The starting design is an antibody Fv that sits across a bacterial acylphosphatase, with the light chain holding the target's C-terminal stretch and the heavy chain reaching toward a neighbouring helix.

Target sequence: MARARFVVQGRVQGVGFRWFVLREARRLGLVGVARNLADGTVEVLAEGRDEAVAELARALSRGPSMAQVERVDKSDLPREVNLPNSFETD

Starting design: VH: DVQLVESGGGLVQPGGSRKLSCSASGFTFSDNEMHWVRQAPEKGLEWVAYIQAGGGGAYYADTVKGRFTISRDDPKNTLFLQMTSLRSEDTAMYYCVRLPVDTPNGLTDFWGQGTTLTVSS VL: DIVMTQATSSVPVTPGESVSISCRSSKSNKYLSLYQSLYWFLQRPGQSPQLLIYRAKNRASGVPDRFSGSGSGTAFTLTISRLEAEDVGVYYCMQNINRQVTFGAGTKLELK

In silico complex, binder last:
Amino acid sequence: MARARFVVQGRVQGVGFRWFVLREARRLGLVGVARNLADGTVEVLAEGRDEAVAELARALSRGPSMAQVERVDKSDLPREVNLPNSFETD
Amino acid sequence: DVQLVESGGGLVQPGGSRKLSCSASGFTFSDNEMHWVRQAPEKGLEWVAYIQAGGGGAYYADTVKGRFTISRDDPKNTLFLQMTSLRSEDTAMYYCVRLPVDTPNGLTDFWGQGTTLTVSS
Amino acid sequence: DIVMTQATSSVPVTPGESVSISCRSSKSNKYLSLYQSLYWFLQRPGQSPQLLIYRAKNRASGVPDRFSGSGSGTAFTLTISRLEAEDVGVYYCMQNINRQVTFGAGTKLELK
């Protein structure tokens, strides 16, 4: 099991990015949340199989057709962070 | 429009087995986690189990662990609950549920109408 | 495991009044900067449950604005303003995190 935090930079808000992440994460059997941050980035918290989290990271680098992803920063998600039982947007 | 239709309930004896089914339509079943929730007569709601999409895993309430198995057949849009070692306290209406998910029109849930299991000698 | 407590099992009500229903969690469900995993459902007589409130304070699709949710941490409240006769039934709170799903025991609203 992997637990990761991603911060996605670029033209990523208002372009269907969180919906794209939700669909990809659910297809991959991941739980977590995607949300817009005040600085214009999208934050993605995810937990699941190692290969599924890795595939999500690749999907984040592509984004939906309307987005322009410039950077994806990955970090570890602390064990004490509680996640939903599905993948949601906030 | 979303439909969830449960079947497979009925009368079984204590110690017996039963498999419930839920037919889903009106949404992309394979993208969604699915739940079984039960309600004993004149009692409240009790979560039973859920199964993640994408092979993410299955999880159970302590009251059913080791006796119940949740599974799915995504090509057939079908959710299952295999029950064994049934007890009288398993008597309930069993709901097939898609708990709250984001949609383009907001966030909502879907519940079937339920199928009744009665465990009695 | 998390226990969800609805201390009041039944509340007699009159159409037009405001009513509040309480729910307490045995442990905090806060995330660092995330959301509250607290949901409210209504089950009307003879019907399946339906979602009213998600993430403690957000109304689900099609839910009238007379329903509102509040609270955080371990204490949550559902408020119904200008109650209508169709609002009678059993109200359940629920938490849905960390691979656990737990309902409260329910609070029944019934006409006086």

Numbering is sequential along each chain. Light CDR3 follows the target's N82 to N85 loop, light Y35, Y39 and R55 converge on target E88, and heavy D102 spans target L22 and T89. All structures and outcomes here are computed rather than measured, with each effect judged by comparing how predicted interfaces score.

## Light N98V + R99K

Light N98 hydrogen-bonds with target N82, L83 and N85, while light R99 forms a salt bridge with target E47 and a backbone hydrogen bond to N85. Changing both is predicted to be severely damaging. The variant cannot be placed reliably on the target. Valine lacks the amide and lysine has a different reach, but either mutation could be responsible.

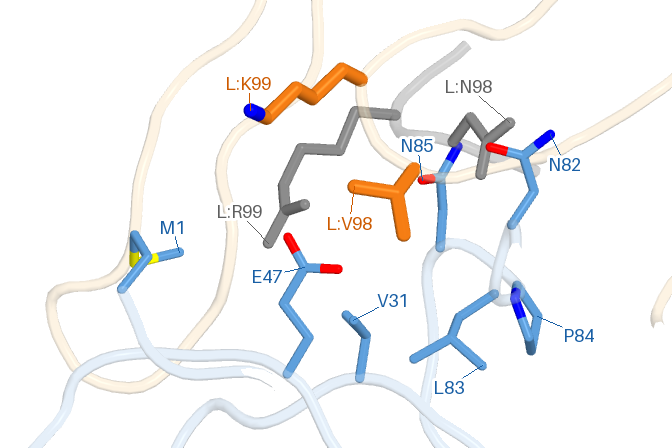
Light N98V + R99K near target E47 and N82 to N85, with old side chains gray, new ones orange and target residues blue. The close-ups each come from a single predicted structure, whose polar contacts are dashed; the text goes by what most predictions agree on, which may be fewer bonds.

## Heavy G54V + light R99D

The backbone of heavy G54 hydrogen-bonds to target R49, and light R99 pairs with target E47. This variant scores far below the working design, which is still the starting one. Its pose is uncertain. An aspartate facing E47 would plausibly turn attraction into repulsion, although the valine may contribute too.

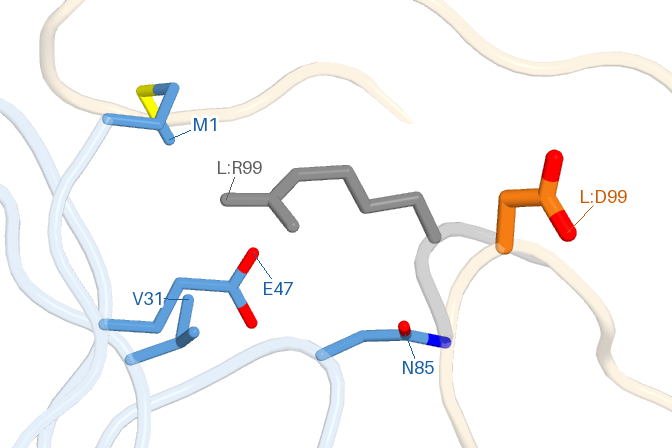
Light R99D with target M1, V31, E47 and N85.

## Light S33L

Light S33, in CDR1, only grazes target R35. Leucine is predicted to be tolerated, with no real gain, and is not kept. It finds no consistent partner, so the extra hydrophobic surface probably goes unused.

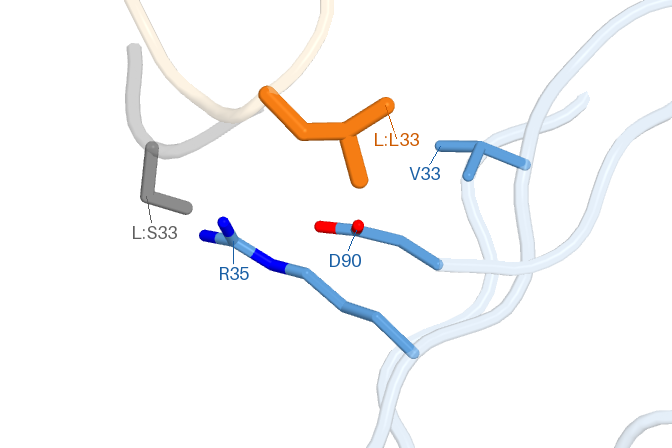
Light S33L near target V33, R35 and D90, with the old binder laid onto the new pose.

## Light Y35E

Light Y35 rests against target P84 and hydrogen-bonds to target E88. Glutamate here is predicted to weaken binding sharply. No dependable pose emerges, but the likely trouble is the loss of the ring together with a negative charge placed near target E88 and D90.

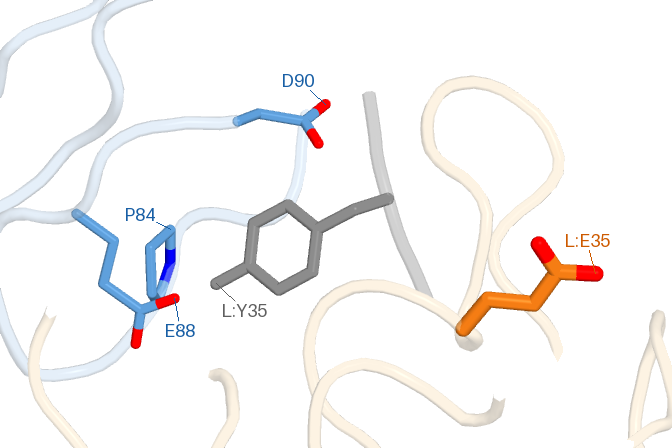
Light Y35E near target P84, E88 and D90, with the variant laid onto the earlier design's pose.

## Light I97Y

Light I97, in CDR3, makes a hydrophobic contact with target L83. The tyrosine variant scores below the working design. Its placement is unresolved, so it is only an inference that a rigid ring is too bulky beside this target loop.

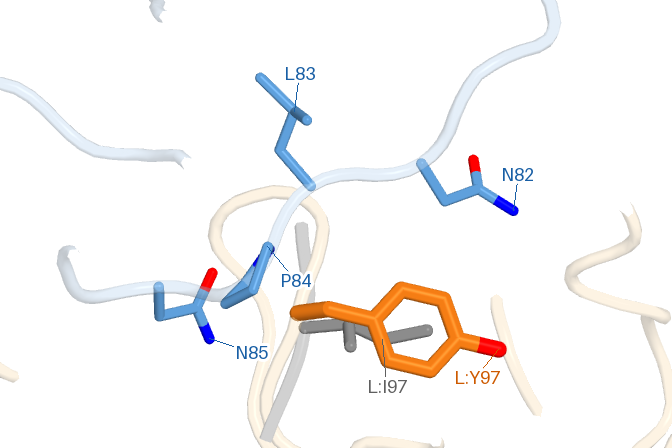
Light I97Y beside target N82, L83, P84 and N85.

## Heavy G56V

Heavy G56, in CDR2, lies just within reach of target G29 and R49. Valine leaves predicted binding about where it was, and glycine stays. The new residue only brushes G29, and heavy E33 loses its contact with target S86. This edge of the interface seems to offer room but little to grip.

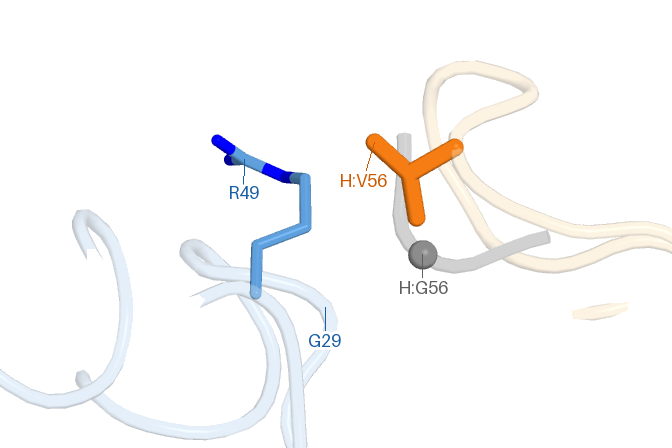
Heavy G56V with target G29 and R49.

## Light N98Q

Light N98 uses its side chain to hydrogen-bond with target N82 and the L83 backbone, and its own backbone to engage target L83 and N85. Lengthening it to glutamine is predicted to be highly damaging. The complex has no trustworthy pose. Since the amide survives, the position appears to depend on exact reach, with one more methylene enough to upset the network.

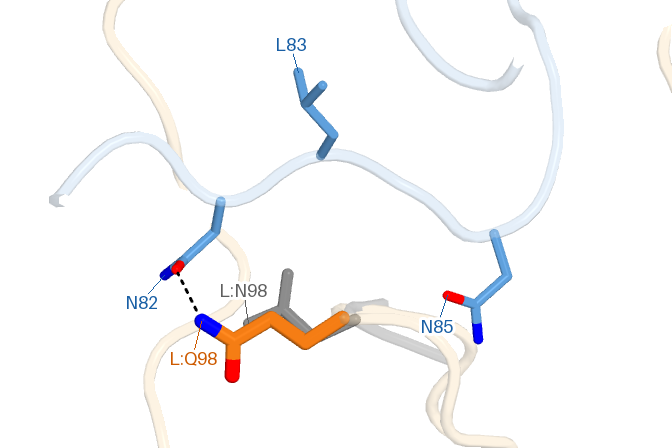
Light N98Q with target N82, L83 and N85.

## Light Q100M

Light Q100 hydrogen-bonds to target N85 through its backbone. Methionine scores level with the working design and is not carried forward. The same bond persists, presumably because it asks little of the side chain.

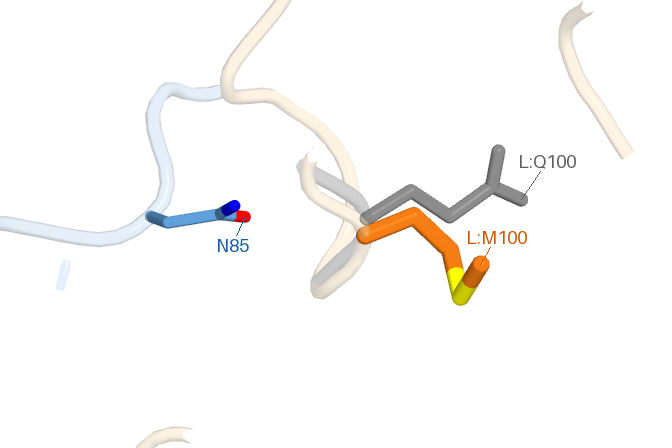
Light Q100M beside target N85.

## Heavy G54L

Heavy G54 offers its backbone to target R49. Leucine is predicted to be tolerated, without enough benefit to be kept. It leans on target R27, while the R49 bond and the contact between heavy E33 and target S86 disappear, so gains and losses may cancel. That tolerance also hints that light R99D was the greater problem when paired with heavy G54V, though valine is not leucine.

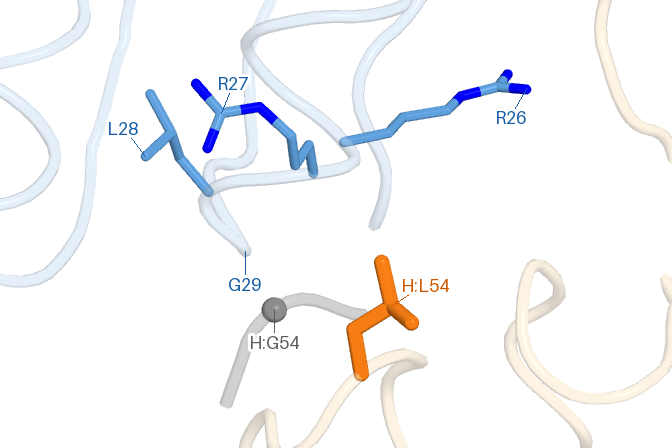
Heavy G54L with target R26, R27, L28 and G29.

## Heavy Y59T + light R55G

Heavy Y59 has only a glancing contact with target M1, while light R55 forms a salt bridge with target E88 and hydrogen-bonds to the T89 backbone. Together the mutations are predicted to weaken binding greatly. No settled pose results. Losing the arginine is the more natural explanation, but this variant does not isolate it.

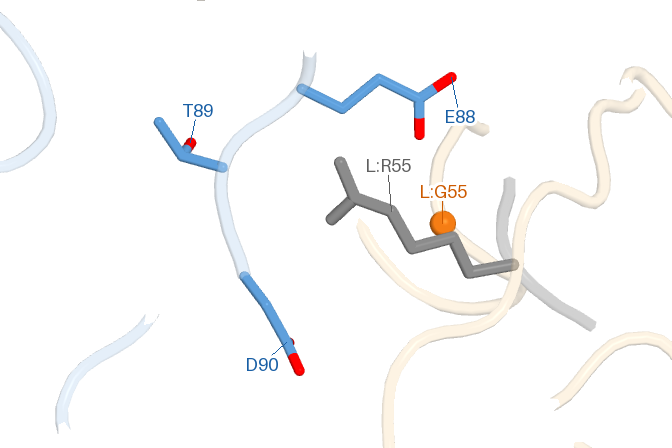
Light R55G with target E88, T89 and D90.

## Light I97F

Light I97, which lies against target L83, now becomes phenylalanine. The mutation is predicted to be damaging, and the pose is again uncertain. Since tyrosine behaves similarly, the ring itself looks a likelier cause than the hydroxyl.

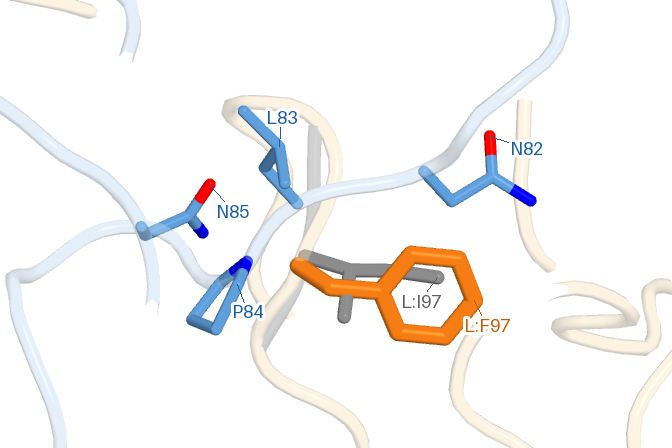
Light I97F beside target N82, L83, P84 and N85.

## Heavy D102E

Heavy D102, in CDR3, touches target L22 and hydrogen-bonds to both the side chain and backbone of target T89. Glutamate is predicted to strengthen binding, and it enters the working design.

Heavy E102 keeps those bonds, lies against T89 and adds a backbone hydrogen bond to target R26. Elsewhere, the light K30 backbone bonds to target N82, and light Y31 trades target V81 for contact with P84 and a hydrogen bond to E88. The longer side chain may let the Fv settle differently while still holding T89.

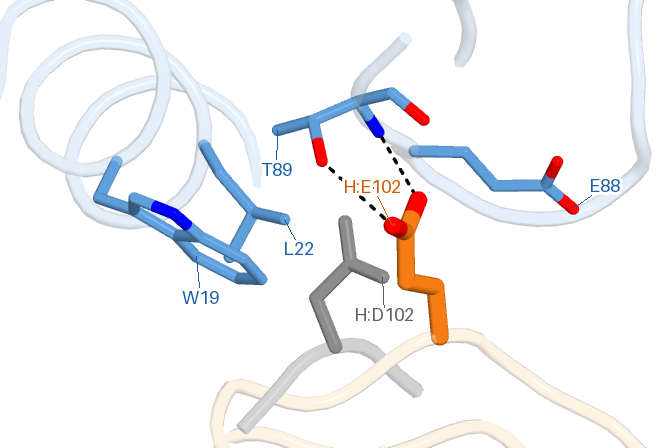
Heavy D102E with target W19, L22, E88 and T89.

## Light L32T

Light L32, in CDR1, sits against target V33. The threonine variant scores above the working design and replaces it. Light T32 retains V33 and now touches and hydrogen-bonds to target D90. Light S33 also bonds to target R35, and light R99 gains contact with target V31. Threonine probably suits this mixed surface by offering a methyl group to the valine and a hydroxyl to the aspartate.

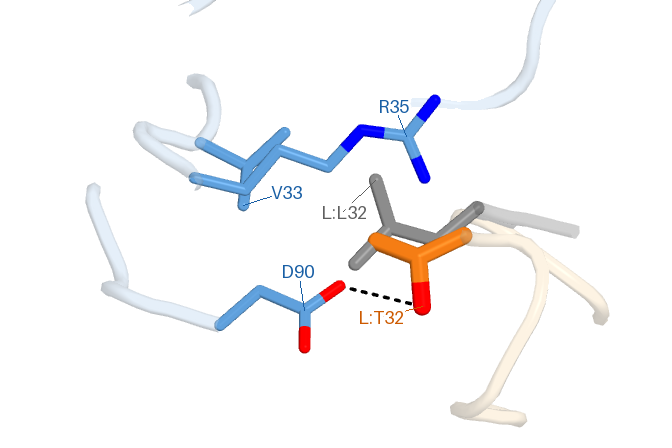
Light L32T with target V33, R35 and D90.

## Light I97L

In the current working design, light I97 contacts target N82 as well as L83. Leucine is predicted to be advantageous and is carried forward. It rests on N82 alone, while light Y31 gains target V33 and light N98 loses its close packing against N82. These contacts do not clearly explain the gain. Moving the branch point may ease the fit without the bulk of a ring.

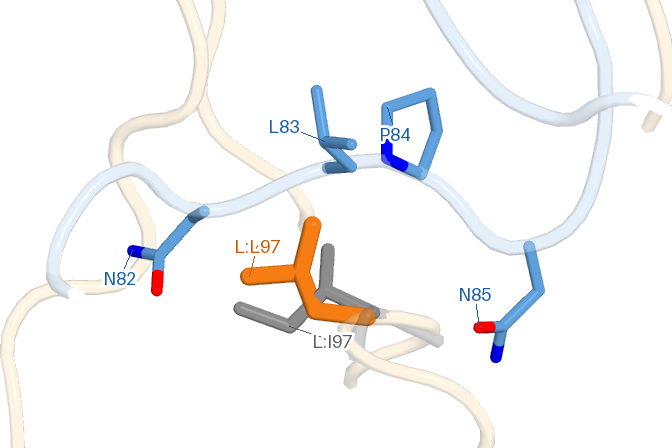
Light I97L beside target N82, L83, P84 and N85.

## Heavy Y50L + Q52Y

In CDR2, heavy Y50 lies against target N85, and heavy Q52 skims target G29, L30 and V31. The pair is predicted to strengthen binding, and both mutations join the working design.

Heavy L50 makes no lasting target contact, but heavy Y52 covers target V31 and N85 and hydrogen-bonds to the N85 backbone. Heavy E102 also picks up target W19. In effect the tyrosine moves to where it reaches more of the target, perhaps with leucine making room, although the two contributions cannot be separated.

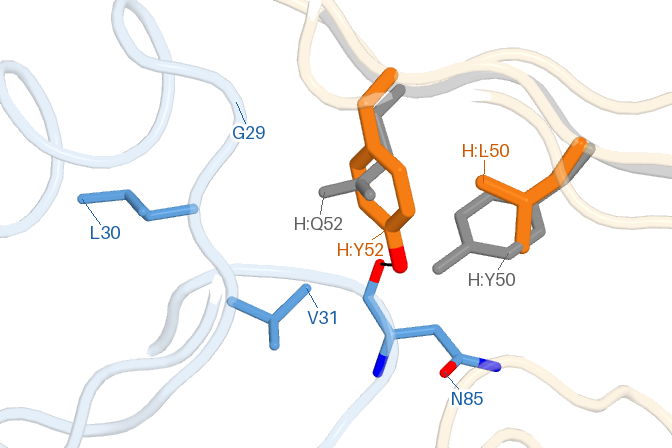
Heavy Y50L + Q52Y with target G29, L30, V31 and N85.

## Heavy N32H

Heavy N32, in CDR1, has no persistent contact with the target. Histidine scores about the same and is not adopted. It only just reaches target R26, and heavy E33 loses a hydrogen bond to target S86, so the ring apparently adds little.

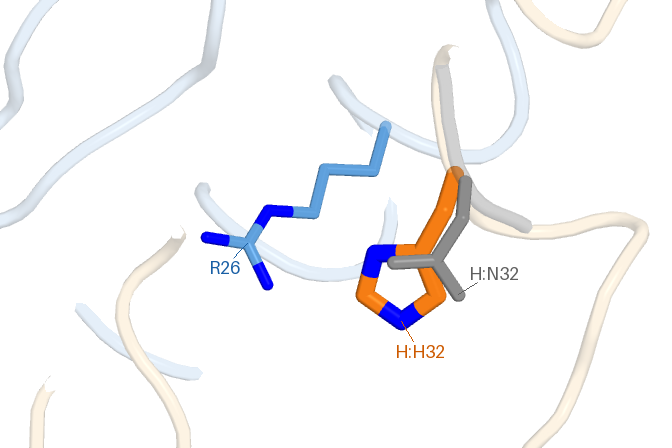
Heavy N32H near target R26.

## The final design

The best design carries heavy Y50L + Q52Y + D102E and light L32T + I97L. It scores far above the start, and its interface is predicted with confidence.

Final design: VH: DVQLVESGGGLVQPGGSRKLSCSASGFTFSDNEMHWVRQAPEKGLEWVALIYAGGGGAYYADTVKGRFTISRDDPKNTLFLQMTSLRSEDTAMYYCVRLPVETPNGLTDFWGQGTTLTVSS VL: DIVMTQATSSVPVTPGESVSISCRSSKSNKYTSLYQSLYWFLQRPGQSPQLLIYRAKNRASGVPDRFSGSGSGTAFTLTISRLEAEDVGVYYCMQNLNRQVTFGAGTKLELK

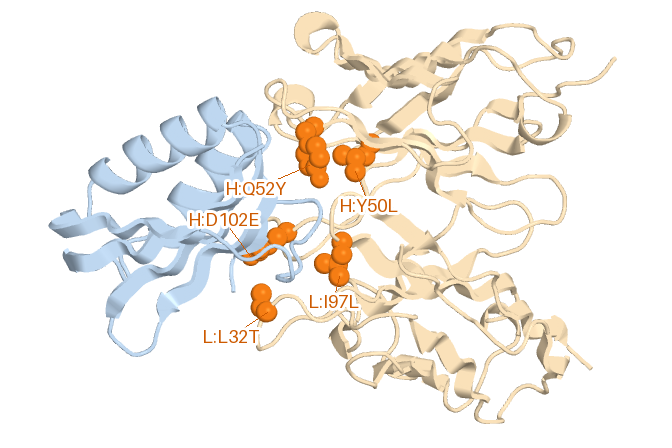
The whole final complex, with the target pale blue, the binder pale orange and side chains that differ from the start as orange spheres.

## What this target wants

The predictions favor a binder that follows the target closely from N82 to D90. Light CDR3 holds the loop, with light N96 and the backbone of light N98 to Q100 gathered around target N85. Light 98 prefers the short amide of asparagine, and light 97 an aliphatic side chain, with leucine the best of those tried. Light R99 and R55 answer the charges of target E47 and E88 and look worth keeping, although each was changed only alongside another mutation.

Around that core, the predictions favor side chains that both pack and hydrogen-bond: glutamate at heavy 102 for target T89, threonine at light 32 for target V33 and D90, and tyrosine at heavy 52, accompanied by leucine at heavy 50, for target V31 and N85.

They offer no reward for extra bulk at light 33 or heavy 32, 54 and 56. They argue against aromatic rings at light 97, a longer amide at light 98, and an acid in place of light Y35 beside the target's acidic C-terminus.